# A minibinder interface with a LacI family regulator

The target was a LacI family DNA-binding transcriptional regulator from Streptomyces, possibly represented by only one domain.

Target sequence: MTAEGRRPTLRDIAQRCGISEAAASFALNGRPGVSEATRRRVLDVVQELDWTPHPAARALTGAGSSTVGFVVARDARDVGTELFFHRLMTGMQTVLSGRHYGLLFQVVACVEEEIATYRRWRHEGRVDGVVLVDLRQDDPRPAAVAALGLLVVVAGG

Starting binder: MRREIYEVLIEVARKMFETFVDAGPIPFRIEFIDGGKTYPLSARSEEDIRFFIEALRRELRRR

Predicted structure:
Amino acid sequence: MTAEGRRPTLRDIAQRCGISEAAASFALNGRPGVSEATRRRVLDVVQELDWTPHPAARALTGAGSSTVGFVVARDARDVGTELFFHRLMTGMQTVLSGRHYGLLFQVVACVEEEIATYRRWRHEGRVDGVVLVDLRQDDPRPAAVAALGLLVVVAGG
Amino acid sequence: MRREIYEVLIEVARKMFETFVDAGPIPFRIEFIDGGKTYPLSARSEEDIRFFIEALRRELRRR
């Protein structure tokens, strides 16, 4: 934490280096158009401030989102009352928090909406992988998610 | 980066197994899917899960 109690931003980095936000971004991403001296100065400031990029900015640079997605195609009332989902969510979050990962969770009405959600997240770079549960006979989700190129863990019986 | 997410998902799968075991004796399946490759497991014990996780980690190191 800074003395001000907030996280530094890319703007803070750029201001400290005396350069534009675009130049600071180029330096952090290894893009041409900034001098080696500028890049070194930016990296020194980043280390000094203990700064890390915002997750969305990391996704744009190919650094990953540090987020696992989980969608349940069920009535939301059923999800909120079933002990299984409560224990599952708690267990997953325990693992994820220990790795500084986030859980992106949605409840949707049907499998088609679930697959559409995975497709949207893939295109937006919002998750690094997803977890599927509640398997059905002839379930279309594993093949659909695999076709998107997402890493998937499927669990259930 | 991609390696980190593999380890995260493996640990999530292990925790999910613990959740299913506590819920009763049922067949539990874990499938790890990476593109066109699928690594299925039908586990009945924590030992089966440990063996699967070690085998999957070894395979992922070769990639």
């Amino acid at each position: 934490m800074t003395a001000e109690g907030r996280r530094p931003t890319l703007r803070d980095i750029a201001q400290r280096c005396g350069i534009s936000e675009a130049a600071a971004s180029f330096a952090l991403n290894g893009r041409p158009g900034v001098s080696e001296a500028t890049r070194r100065r930016v990296l020194d400031v980043v280390q000094e401030l203990d700064w890390t990029p915002h997750p969305a900015a990391r996704a744009l640079t190919g650094a990953g989102s540090s987020t696992v997605g989980f969608v349940v195609a069920r009535d939301a009332r059923d999800v909120g009352t079933e002990l299984f989902f409560h224990r599952l969510m708690t267990g997953m979050q325990t693992v994820l928090s220990g790795r500084h990962y986030g859980l992106l969770f949605q409840v949707v009405a049907c499998v088609e909406e679930e697959i559409a959600t995975y497709r949207r997240w893939r295109h937006e770079g919002r998750v690094d992988g997803v977890v599927l549960v509640d398997l059905r006979q002839d379930d279309p989700r594993p093949a659909a998610v695999a076709a998107l190129g997402l890493l998937v863990v499927v669990a259930g019986g | 980066m991609r390696r980190e997410i593999y380890e995260v998902l493996i640990e999530v799968a292990r925790k999910m197994f613990e959740t299913f075991v506590d819920a009763g004796p049922i067949p539990f399946r874990i499938e790890f899917i990476d593109g066109g490759k699928t690594y299925p497991l039908s586990a009945r014990s924590e030992e089966d899960i440990r063996f699967f996780i070690e085998a999957l980690r070894r395979e992922l190191r070769r990639r």

The site comprised a largely hydrophobic helical surface, from target Phe84 to Arg99, and neighbouring strands, including the stretch from Leu151 to Ala155. The 63-residue binder laid its first helix across this surface and paired its first strand with the target's backbone between Val152 and Gly156. Below, residues numbered above 63 belong to the target and the rest to the binder.

All structures and all gains or losses in binding were computed predictions, unchecked by experiment. Each mutant was built on, and compared with, the best design up to that point, called the baseline.

## The helix and its partner strand

The F20Y mutant ranked better than the starting design and became the baseline. Near the end of the binder's helix, Phe20 had rested against target Phe84 and Ala155. Tyrosine kept both and also reached Leu88, while neighbouring contacts rearranged. Fuller coverage of this hydrophobic patch may explain the gain.

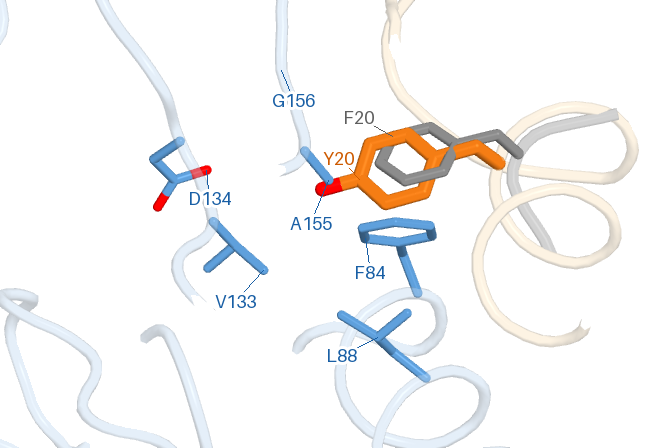
F20Y beside target Phe84, Leu88 and Ala155, with the old side chain gray, the new one orange and target residues blue. Each close-up shows one of several predicted models, with close polar atoms joined by dashes; the discussion ignores those that don't recur across predictions.

Combining E4D with I30V ranked worse. Early in the helix, Asp4 exchanged packing against target Tyr101 for a hydrogen bond to it and a salt bridge with Arg99. On the strand, Val30 only grazed Ala155, against which the longer isoleucine had packed. Lost packing may have outweighed the polar gains, but the replacements were not tested separately.

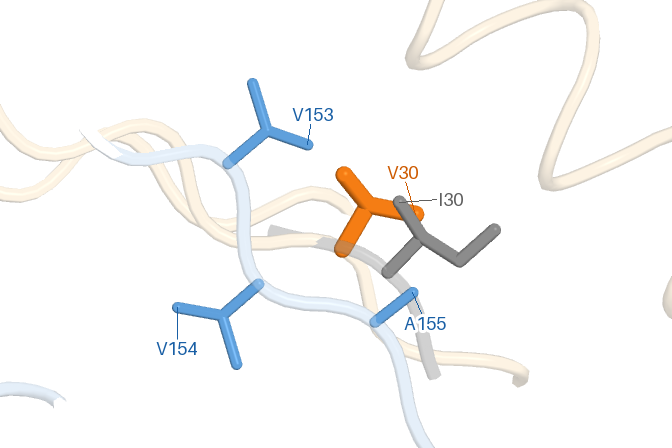
I30V beside target Val153, Val154 and Ala155.

F32A scored far below the baseline. Phe32, on the binder's strand, had lain against target Val153, and with only a methyl group there, no reliable complex was predicted. The ring probably anchored the strand, and may also have supported the binder's own fold.

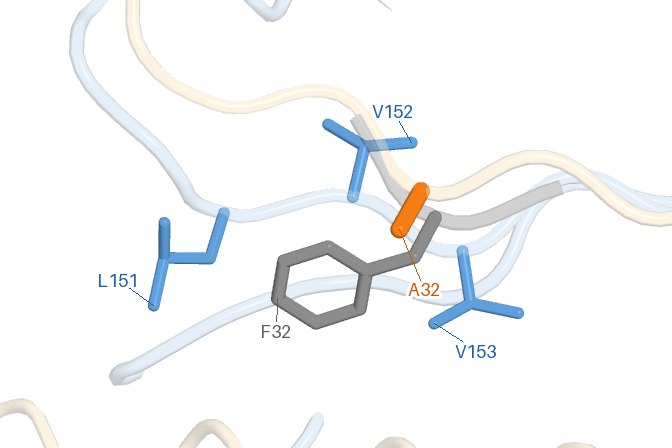
F32A beside target Leu151, Val152 and Val153.

## The helix end and adjoining loop

A mutant carrying K15R and D22K ranked worse. Arg15 lay against target Gly91 and Val95, just as lysine had. Asp22, however, had formed a salt bridge with Arg87, whereas Lys22 found no stable partner. Placing a positive charge near that arginine was a plausible, though unisolated, cause.

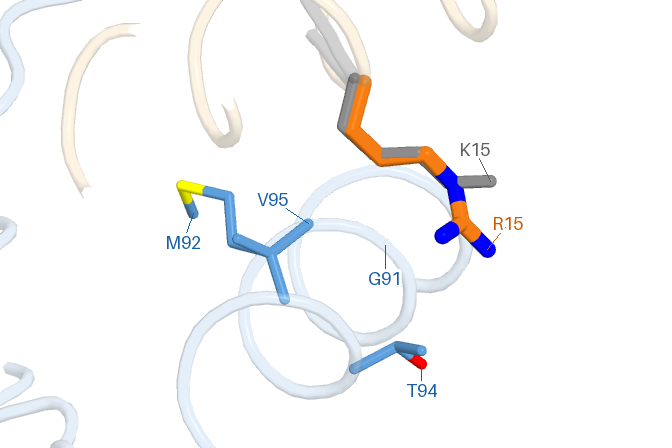
K15R beside target Gly91, Met92, Thr94 and Val95.

T19I together with P25V scored far above the baseline, and both were carried forward. Ile19 met the same target residues as threonine, Phe84, Arg87 and Leu88, but offered them a wholly nonpolar side chain. In the loop, Pro25 had touched Phe84; Val25 lay against Gly157 instead, and binder Ala23 now met Phe84. Either a better hydrophobic match or a resettled loop could have contributed.

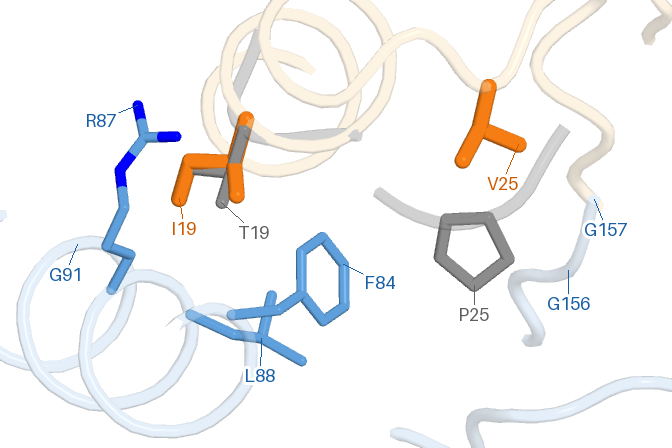
T19I and P25V with target Phe84, Arg87, Leu88, Gly91, Gly156 and Gly157.

## The hydrophobic centre and strand edge

M16L ranked level with the baseline and was not retained. From the middle of the helix, Met16 had reached target Leu88, Met92, Val131 and Ala155. The shorter leucine kept only Met92 and Ala155, but binder Tyr20 picked up Leu88, perhaps compensating.

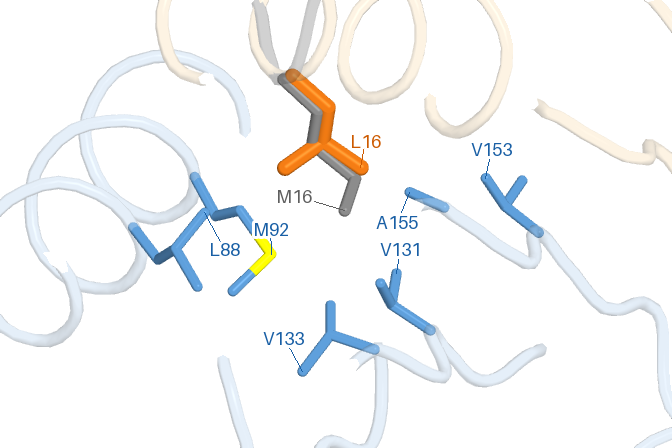
M16L among target Leu88, Met92, Val131 and Ala155.

The pairing of V8I and F32L ranked far worse. Ile8 preserved the helix's contacts with target Arg99 and Tyr101, but Leu32 merely brushed the target strand, where phenylalanine had packed against Leu151 and Val153. The binder shifted, losing contacts at Tyr101, Gly156 and Gly157. Hydrophobicity alone seemed insufficient at position 32, although a cost from Ile8 could not be excluded.

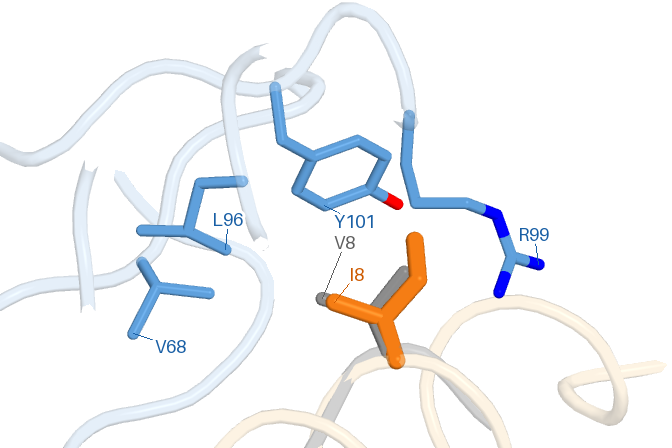
V8I beside target Val68, Leu96, Arg99 and Tyr101.

With R29S and F32A, the design scored far below the baseline. Ser29 kept the strand's backbone hydrogen bond to target Gly156 and added another through its side chain. Ala32 lost the packing on Leu151 and Val153. Since F32A alone had been very damaging, the missing ring was the likely cause, and new contacts from binder Glu7 and Glu11 to Arg99 did not make up for it.

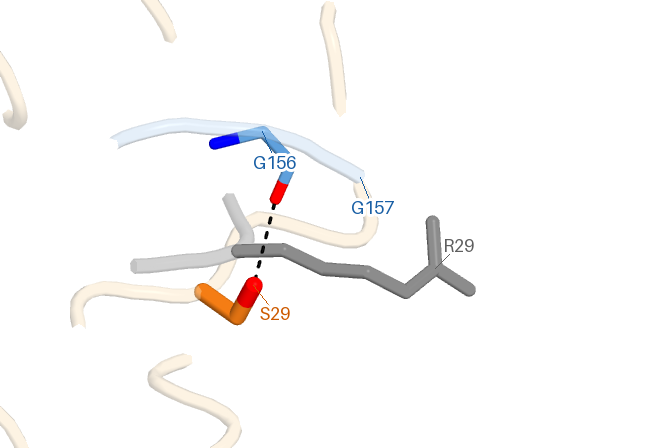
R29S beside target Gly156 and Gly157.

The M16K and I19Q mutant ranked far worse. The original helix side chains had covered the target's nonpolar surface around Phe84, Leu88, Met92 and Val131, and without them the binder had no dependable placement. Burying a charge and an amide there would probably be costly, though their separate effects were unknown.

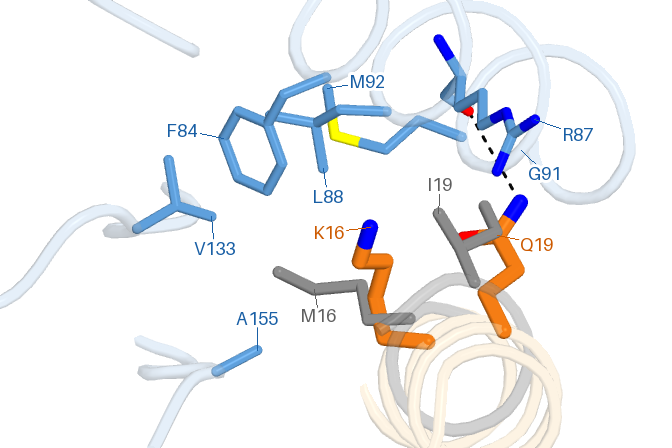
M16K and I19Q with target Phe84, Arg87, Leu88, Met92 and Ala155.

## The margins of the interface

P27V scored below the baseline. Proline in this binder loop had scarcely reached target Gly157, and valine was similarly distant from Gly156 and Gly157. The contacts did not explain the loss; proline's rigidity may have helped shape the approach to the strand.

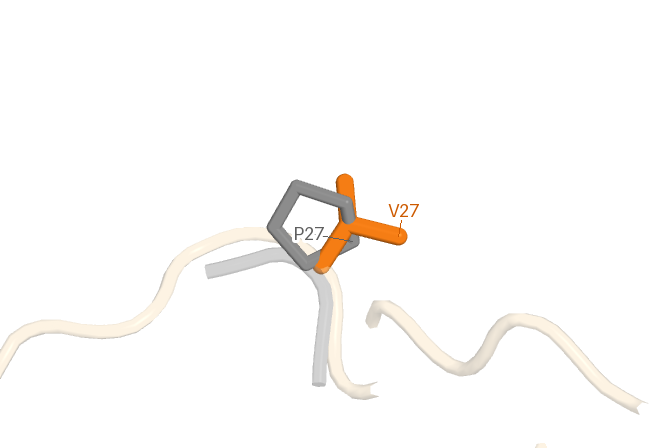
P27V, with no target residue near enough to be drawn.

Introducing I5M and E11Q left the ranking essentially unchanged, and neither was kept. Early in the helix, Met5 retained isoleucine's contacts with target Tyr101, Asp128 and Leu151 and extended to Val68 and Gly129. The neutral Gln11 gave up glutamate's salt bridge with Arg99. The effects either cancelled or were both small.

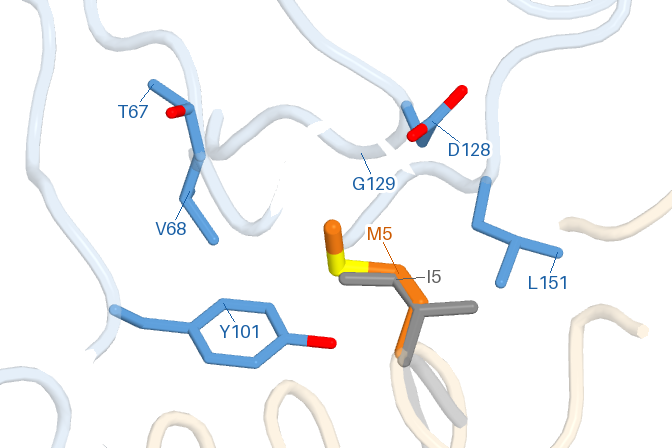
I5M among target Val68, Tyr101, Asp128, Gly129 and Leu151.

I5P with E31R ranked better, giving a new baseline. Pro5 touched only target Asp128, giving up Tyr101 and Leu151, though proline is often tolerated near the start of a helix. On the strand, Arg31 preserved the backbone hydrogen bond to Val154 and laid its long side chain against Pro142 and Val154. That packing was a plausible source of the gain, but neither replacement was examined alone.

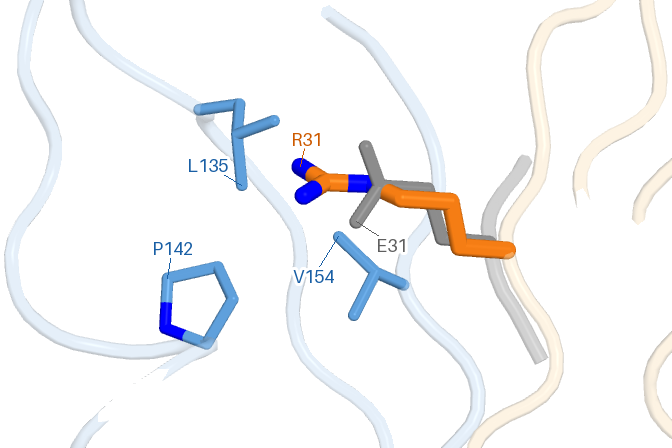
E31R beside target Leu135, Pro142 and Val154.

## Side chains along the paired strand

F32R ranked far worse. Phenylalanine had packed against target Val153, whereas the arginine mutant yielded no trustworthy docked arrangement. Taken with the alanine and leucine mutants, this suggested that the position needed a broad, nonpolar ring, which a long charged side chain could not mimic.

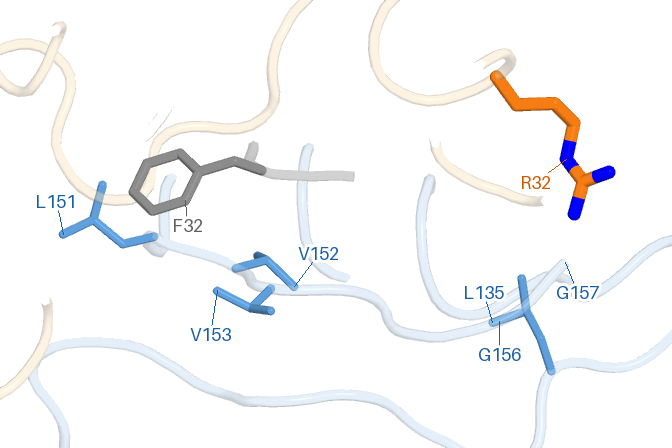
F32R, overlaid on the earlier design's pose, with target Leu151, Val152 and Val153.

I33M scored on a par with the baseline and was set aside. Methionine kept both the packing and the backbone hydrogen bond with target Val152, while trading Ala146 for Pro142. Either hydrophobic side chain apparently suited this gap between target helix and strand.

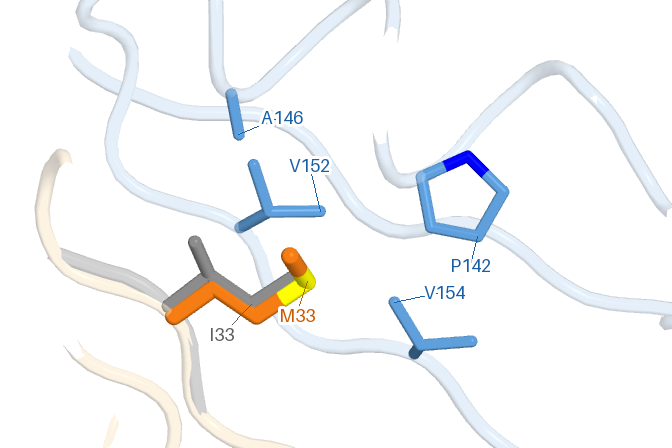
I33M among target Pro142, Ala146, Val152 and Val154.

K15R combined with R29H made no appreciable difference to the ranking, so the baseline stood. Arg15 again met target Gly91 and Val95, and His29 maintained the packing and backbone bond at Gly156. A bond between backbones can survive a change of side chain, which may explain the tolerance. The result also pointed towards D22K as the cause of the earlier loss with K15R.

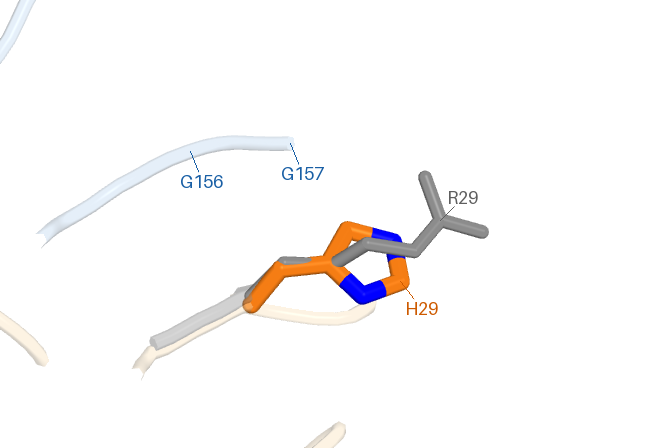
R29H beside target Gly156 and Gly157.

## The binder's helix and its flanks

The E4V mutant scored far below the baseline. Glu4 had packed against target Tyr101; valine did so too, adding packing and a backbone hydrogen bond with Asp128. These contacts did not account for the decline. Valine's weak helix propensity might have unsettled the start of the helix, especially beside Pro5.

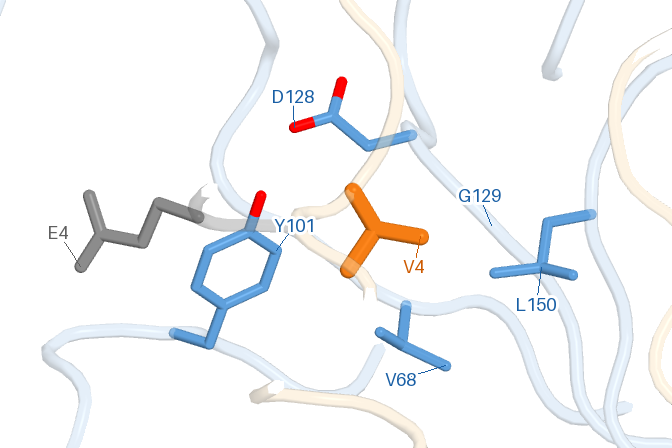
E4V, with the old binder overlaid on the new pose, near target Tyr101, Asp128 and Gly129.

Y6R ranked better and was adopted as the baseline. Tyr6 had packed against target Leu151, which arginine hardly reached. Binder Phe32 now met Leu151 and Phe28 met Gly156, while contacts from Glu4, Tyr20 and Ala23 were lost. Removing the tyrosine ring may have let the strand seat more closely, but the contacts gave no clear explanation.

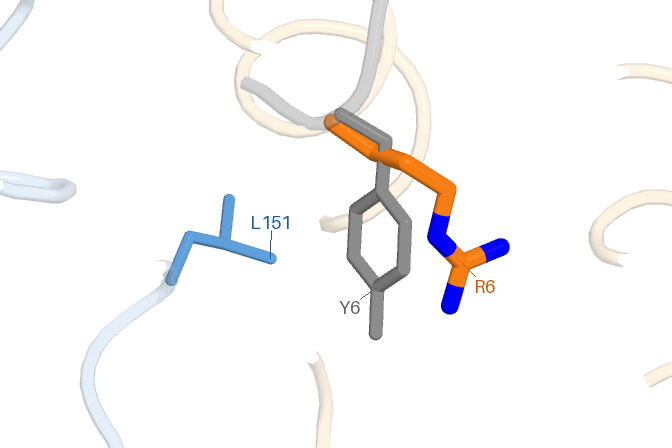
Y6R beside target Leu151.

V12I with A43I ranked about the same as the baseline and was not carried forward. Ile12 added target Val95 to valine's contacts with Met92 and Leu96, while position 43, on the binder's second strand, made no lasting target contact with either side chain. Packing increased elsewhere, but the salt bridge from binder Asp22 to Arg87 disappeared, possibly offsetting it.

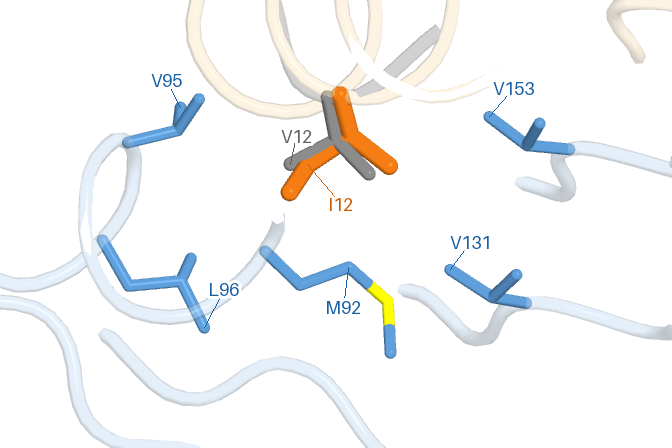
V12I among target Met92, Val95, Leu96, Val131 and Val153.

## The complete interface

The best design carried I5P, Y6R, T19I, F20Y, P25V and E31R. It ranked far better than the starting binder, and its interface was predicted with confidence.

Final binder: MRREPREVLIEVARKMFEIYVDAGVIPFRIRFIDGGKTYPLSARSEEDIRFFIEALRRELRRR

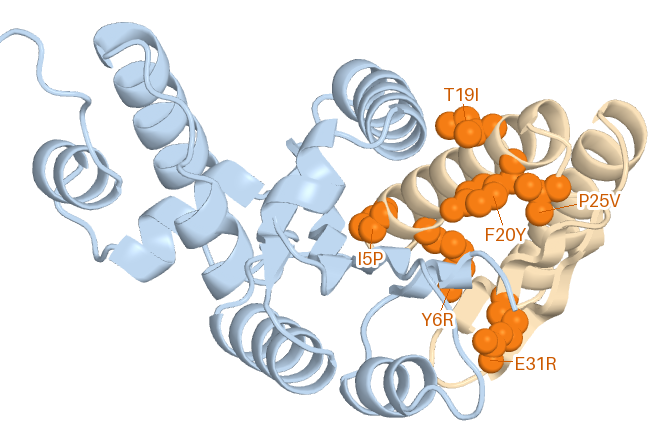
The final complex, with the target pale blue, the binder pale orange and side chains that differ from the start as orange spheres.

The predictions favored a hydrophobic helix face beside a strand paired with the target's backbone. Binder Val8, Leu9, Val12 and Met16 covered the surface from target Tyr101 to Leu88, with leucine tolerated at 16 and isoleucine apparently so at 12. Nonpolar Ile19 and aromatic Tyr20 suited the patch around target Phe84. On the strand, positions 29, 31 and 33 supplied backbone hydrogen bonds and allowed some side-chain variety, while Phe32, against target Leu151 and Val153, was the clearest requirement.

At the margins, the predictions favored arginine over tyrosine at binder position 6, proline at 27, glutamate at 4 and, less certainly, an acidic residue at 22 facing target Arg87. They argued against shrinking or charging position 32, making 16 and 19 polar together, or placing valine at 4 or 27. Extra hydrogen bonds and salt bridges did not rescue predicted binding in mutants that had also lost hydrophobic packing on the strand.